Mutational analysis of a minibinder against an HNH domain-containing protein

The target is an HNH domain-containing protein, or possibly one domain of it.

Target sequence: MRVSRTLPGGHISPAKLARGPNGLPLCRWCDLEILAKRRRTFCSDYCVHQWRLRTDPGYLREQVFSRDRGICAACGIDAVAAWNALKRSRGTARAAGLRLYGMKSIASRRSLWDADHIRPVAEGGGQCDLDNLRTLCLLCHREATAALRKRLRQREKRTIAMQR

The starting design is a helical minibinder of 86 residues: MSRRGRRGRRLTREEREKLIEILSEFLEELEEAEGPEEKNRVYKKYLERIKREFSDSELVQEEVKEIEKGDFSIAELGRLIFLALT

Here is the predicted structure of the unmutated complex.
Amino acid sequence: MRVSRTLPGGHISPAKLARGPNGLPLCRWCDLEILAKRRRTFCSDYCVHQWRLRTDPGYLREQVFSRDRGICAACGIDAVAAWNALKRSRGTARAAGLRLYGMKSIASRRSLWDADHIRPVAEGGGQCDLDNLRTLCLLCHREATAALRKRLRQREKRTIAMQR
Amino acid sequence: MSRRGRRGRRLTREEREKLIEILSEFLEELEEAEGPEEKNRVYKKYLERIKREFSDSELVQEEVKEIEKGDFSIAELGRLIFLALT
């Protein structure tokens, strides 16, 4: 069964992979025998892509950026443009920009956006397919996190009440 | 003027500095507000102040009008933050 959420990853020697009925190694992603002679641990670039989305946070972030280009899905701000403006700012403008984004200094981050699960793990999601990932600016990400925490607390209160 | 219309224009340095100061106060009061009714009151308070203090800025007035059509969320505040930073 394929895992739709994050995976531990890591390297494995092709010789140590499990084997299928015909003695061929099983693909790390799809669990089918690897038929292509030039492939050792994955059936195809598609399987590599699916594996990397779940094992390589940098790869996942690159794929989200390639699609969204830093545009916040919630507020529509261009987080790349905002980041460049913040880096150029000085004095009170910089101090205010840092405070608005909750940052101690320019050095504390490399961007003003995060990749975020549309349906989070806590609510039965966490799938690392690109259609369950969105770009959020830091402010919208903070709000989304706070809203999730509030929903989870309300759910927990109902669960406790039902147990009594 | 840019052929791209009003959305391509920028605020002056003085307008940006003034807006940044107001937005800093806005965020402080939002952080202190408890519950959705208090947050909405803070939004309305500061949007009215921004409308009043930027009456000569078509760019700011247009953004405030768009924000007033919405649900007063952090997404709407992001529009003003973007104007102030760019």

The site is mainly helical. It combines a largely nonpolar surface, running from target Ile77 to Tyr101 and including Arg99, with a patch around target Leu139 and Glu143. The binder approaches it with helix 1 (Ile20, Ser24, Leu27) and helix 4 (Ile74, Ile81, Phe82, Leu85). All structures and outcomes here come from computational prediction and scoring of the interface, not from measurement. Each candidate is compared with its parent, the best design up to that point.

1. Ala75Asn with Leu85Gln, both in binder helix 4, scores far below the starting design, which remains the parent. In the parent, Leu85 packs against target Tyr101, while Ala75 only grazes target Cys75 and Cys140. The candidate cannot be placed reliably on the target. Polar amides may suit these surfaces poorly, but neither mutation can be blamed individually.

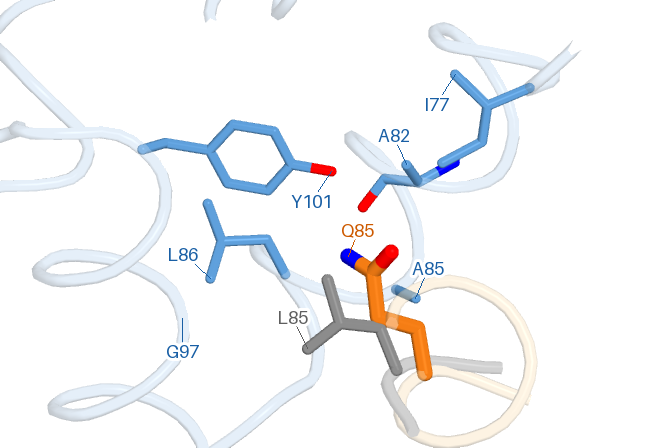
Leu85Gln overlaid on the parent's pose near target Ala85, Leu86 and Tyr101, with the old side chain gray, the new one orange and target residues blue. Throughout, dashed lines are the polar contacts of just the one model drawn; the text goes by what most predictions agree on, which may be fewer bonds.

2. Ile81Leu ranks far higher and becomes the parent. Isoleucine at this helix 4 position lies against target Leu100 and Tyr101, whereas leucine here engages only Leu100. Elsewhere, binder Glu31 comes to rest on target Arg99, binder Ile74 reaches target Leu100, and the backbone of binder Ala75 hydrogen-bonds to target Glu143. Leucine branches farther from the backbone and favors helices, which may let the whole face settle more closely.

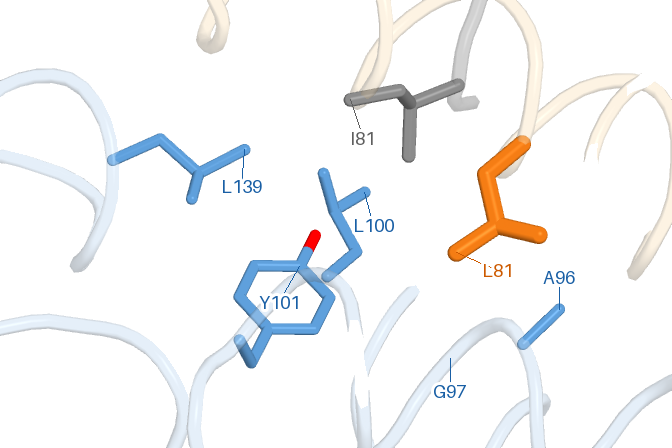
Ile81Leu beside target Ala96, Gly97, Leu100 and Tyr101.

3. Phe82Gly is far inferior by the score and is discarded. The helix 4 phenylalanine covers target Ile77, Ala81 and Ala82, but glycine hardly reaches Ile77. The pose shifts, and despite some new packing elsewhere, binder Glu31 loses its salt bridge to target Arg99. The ring probably anchors the binder on this nonpolar patch, and glycine may also loosen the helix.

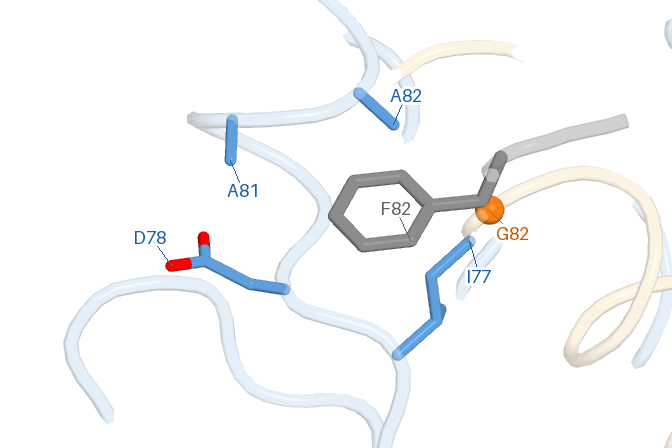
Phe82Gly opposite target Ile77, Ala81 and Ala82.

4. The combination of Glu31Lys and Ile74Asn ranks lower, leaving the parent in place. In helix 1, lysine gives up the salt bridge to target Arg99 and puts like charges near each other. Asn74 keeps the backbone hydrogen bond to target Glu143 but loses isoleucine's packing on Leu100, Leu139 and Glu143. Either loss could explain the decline.

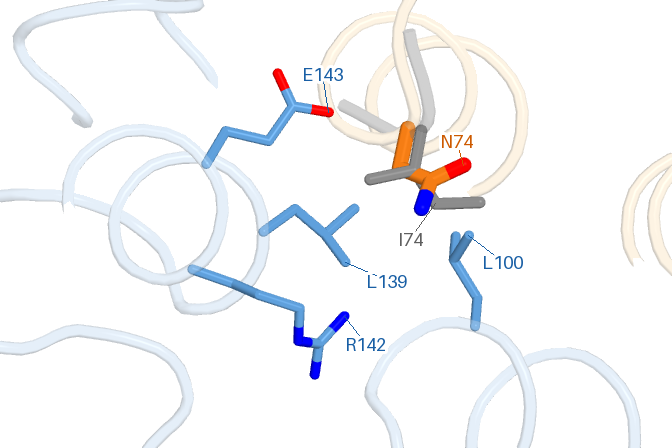
Ile74Asn near target Leu100, Leu139 and Glu143.

5. With Ile74Val and Phe82Tyr, the candidate scores about level with the parent, which is retained. The shorter valine merely brushes target Leu100, Leu139 and Glu143. Tyrosine stays on target Ile77 and Ala82 and trades Ala81 for Asp78, while binder Thr86 picks up target Ala81 and binder Leu27 reaches target Arg99. A similar ring seems acceptable at position 82, although gains and losses may be cancelling.

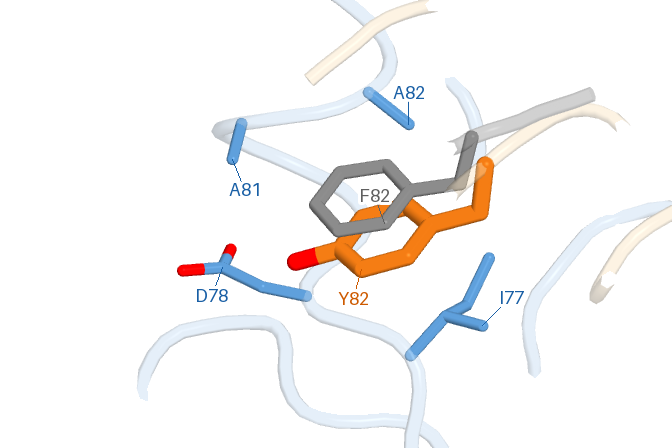
Phe82Tyr beside target Ile77, Asp78, Ala81 and Ala82.

6. Ile20Ala together with Ile74Leu scores above the parent, and both are carried forward. Alanine in helix 1 still packs on target Thr92 and Ala93, so the larger side chain appears unnecessary. Leu74 lies against target Leu139 and Arg142 in place of Leu100, Leu139 and Glu143, keeping its backbone bond to Glu143. Binder Leu81 gains target Gly97, although binder Ser73 and Ala75 lose hydrogen bonds to Glu143. A closer nonpolar fit may outweigh those losses, but the credit cannot be divided between the mutations.

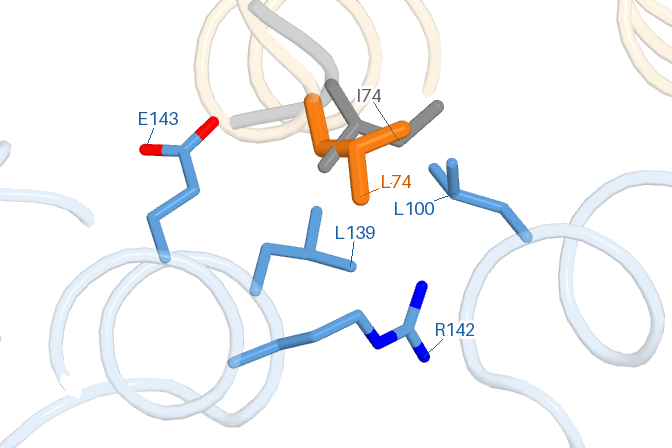
Ile74Leu with target Leu100, Leu139, Arg142 and Glu143.

7. Phe82Leu paired with Leu85Phe ranks far lower and is dropped. Leu82 keeps target Ala82 and exchanges Ala81 for Ile77. Phe85 retains leucine's partners, now target Ala85, Leu86 and Ala93, and adds Ser89, while binder Glu21 gains a hydrogen bond to target Thr92. These contacts do not explain so large a fall, though the position of the ring along helix 4 may matter.

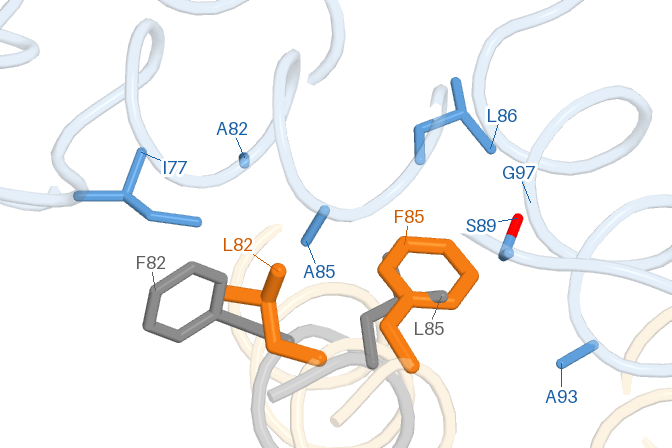
Phe82Leu and Leu85Phe facing target Ile77, Ala82, Ala85, Leu86 and Ala93.

8. Leu27Glu in helix 1 and Ser73Gln in the loop before helix 4 give a candidate inferior by the score, so neither is kept. Leu27 packs on target Ala96, Arg99 and Leu100. Glutamate loses Ala96 and forms a salt bridge with Arg99, but binder Glu31 loses its own. Gln73 rests on target Glu143, which serine scarcely touches. The likely cost is that a charge replaces nonpolar packing while the salt bridge simply changes partners.

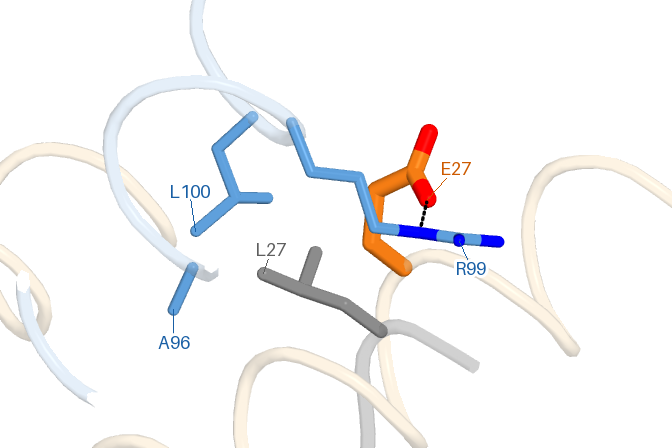
Leu27Glu against target Ala96, Arg99 and Leu100.

9. Phe26Gln in helix 1, combined with Ile67Met in helix 3, is superior by the score, and the candidate becomes the parent. Neither position contacts the target consistently, before or after mutation. The contacts therefore offer no explanation, and any effect may act through the binder's own fold.

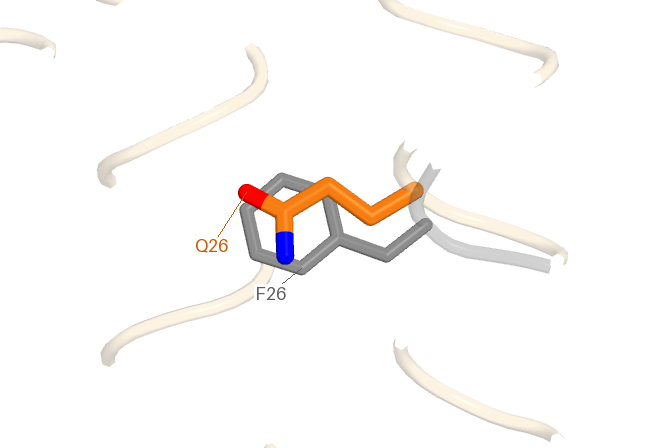
Phe26Gln, with no target residue near enough to be drawn.

10. The candidate carrying Leu27Phe and Leu85Met scores below the parent and is set aside. Phe27 meets the same target residues as leucine, namely Ala96, Arg99 and Leu100. Met85 keeps target Ala85 and Leu86 but exchanges Ala93 for Ser89. Despite gains by binder Glu21 and Phe82, binder Leu81 loses target Leu100, perhaps because the bulkier Phe27 crowds that shared partner.

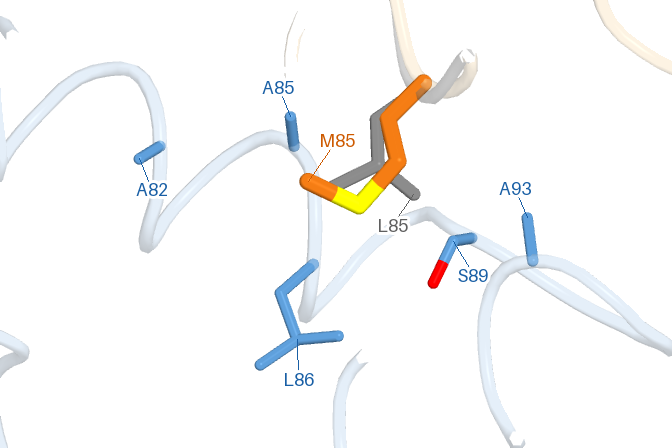
Leu85Met near target Ala85, Leu86, Ser89 and Ala93.

11. Ala75Pro with Leu85Ile ranks about equal, and the parent stands. Proline, often tolerated near the start of a helix, packs on target Leu139, Cys140 and Glu143, which alanine only skims. Ile85 holds target Ala85 and Leu86 but loses Ala93. Binder Glu21 gains a hydrogen bond to target Thr92, while binder Glu28 loses a salt bridge to target Arg99. The changes plausibly offset one another.

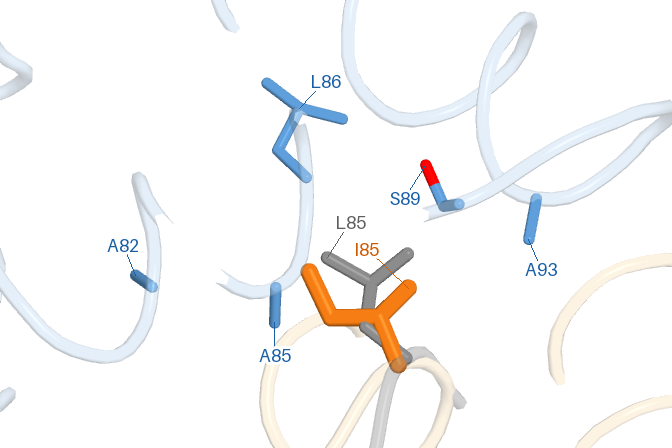
Leu85Ile beside target Ala85, Leu86 and Ala93.

12. Leu74Phe and Leu85Gln together rank lower and are not adopted. Phe74 preserves the backbone bond to target Glu143 and spreads over Leu100, Leu139 and Arg142, where the parent's leucine packs on Glu143. Gln85 keeps target Ala85 and gains Ser89 but leaves Leu86 and Ala93. Both candidates with Gln85 fare poorly, suggesting that an amide is ill suited to this nonpolar surface, although neither tests it alone.

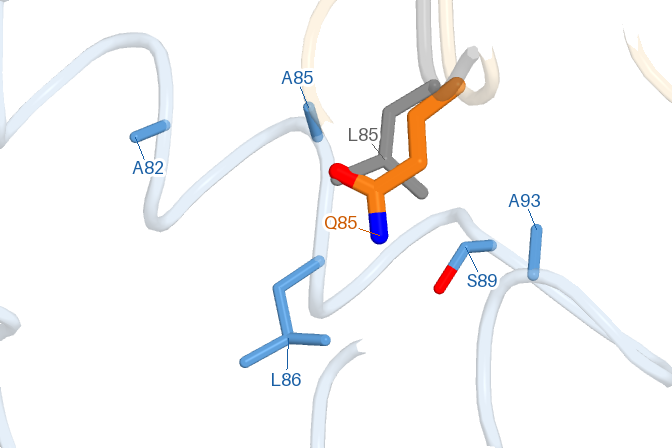
Leu85Gln among target Ala85, Leu86, Ser89 and Ala93.

13. Glu21Lys leaves the score essentially unchanged, so the parent is kept. The helix 1 glutamate rests on target Thr92, whereas lysine makes only glancing contact, and binder Glu28 gains packing on target Arg99. Charge seems to matter little beside this neutral residue.

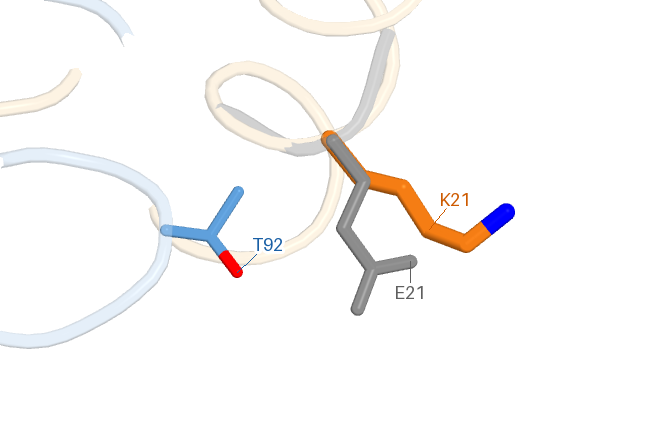
Glu21Lys next to target Thr92.

14. Phe82Trp scores below the parent and is rejected. Tryptophan keeps phenylalanine's contacts with target Ala81 and Ala82 and extends to Ala85. The added contact does not account for the decline, but since glycine also ranks lower, the patch may prefer a ring of intermediate size.

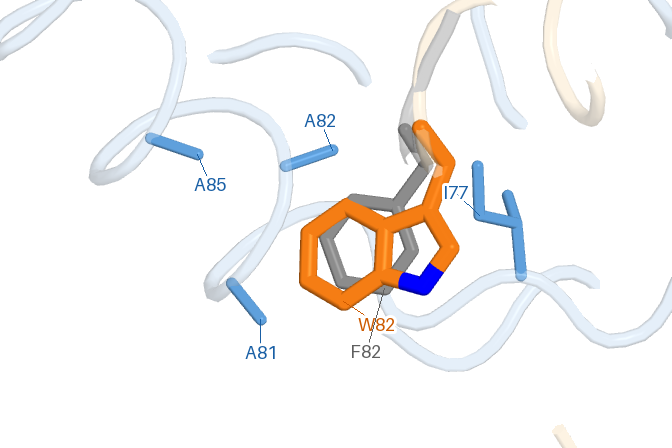
Phe82Trp over target Ala81, Ala82 and Ala85.

15. Ser2Met and Ala20Met yield a candidate that ranks about the same, and the parent is unchanged. Ser2, in the N-terminal loop, grazes target Gly76, while methionine finds no lasting partner. Met20 keeps target Ala93 but loses Thr92. Binder Glu28 loses its salt bridge to target Arg99, and binder Leu85 loses target Leu86 and Ala93, so not every lost contact lowers the ranking.

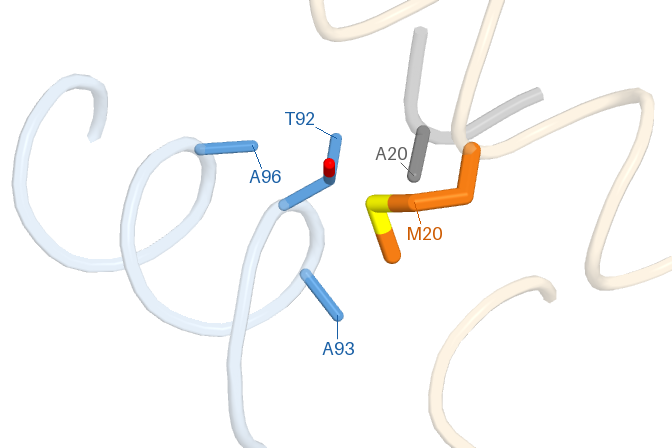
Ala20Met near target Thr92, Ala93 and Ala96.

The best design overall is candidate 9, which carries Ile20Ala, Phe26Gln, Ile67Met, Ile74Leu and Ile81Leu. It scores far above the start, and its interface is predicted with confidence.

Final sequence: MSRRGRRGRRLTREEREKLAEILSEQLEELEEAEGPEEKNRVYKKYLERIKREFSDSELVQEEVKEMEKGDFSLAELGRLLFLALT

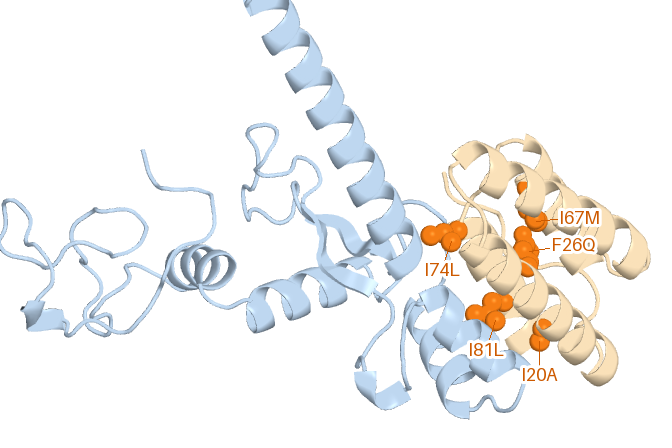
The final complex, with the target pale blue, the binder pale orange and side chains that differ from the start shown as orange spheres.

The predictions favor a nonpolar helix 4 with closely matched side chains. The clearest evidence supports binder Leu81, over target Ala96, Gly97, Leu100 and Tyr101, and binder Phe82, over target Ala81 and Ala82, where tyrosine may also serve. Paired mutations suggest leucine or isoleucine at binder position 85, against target Ala85 and Leu86, and an aliphatic residue at 74, whose backbone bonds to target Glu143. The backbone of target Cys75 accepts a further hydrogen bond from binder Arg79.

On helix 1, the predictions favor Leu27 against target Ala96, Arg99 and Leu100, with Glu28 and Glu31 pairing with target Arg99. Alanine suffices at binder position 20, and position 21 accepts either charge. They argue against glycine or tryptophan at 82 and, less directly, against polar amides or phenylalanine at 74 and 85, methionine at 85, a charge or ring at 27, and lysine at 31.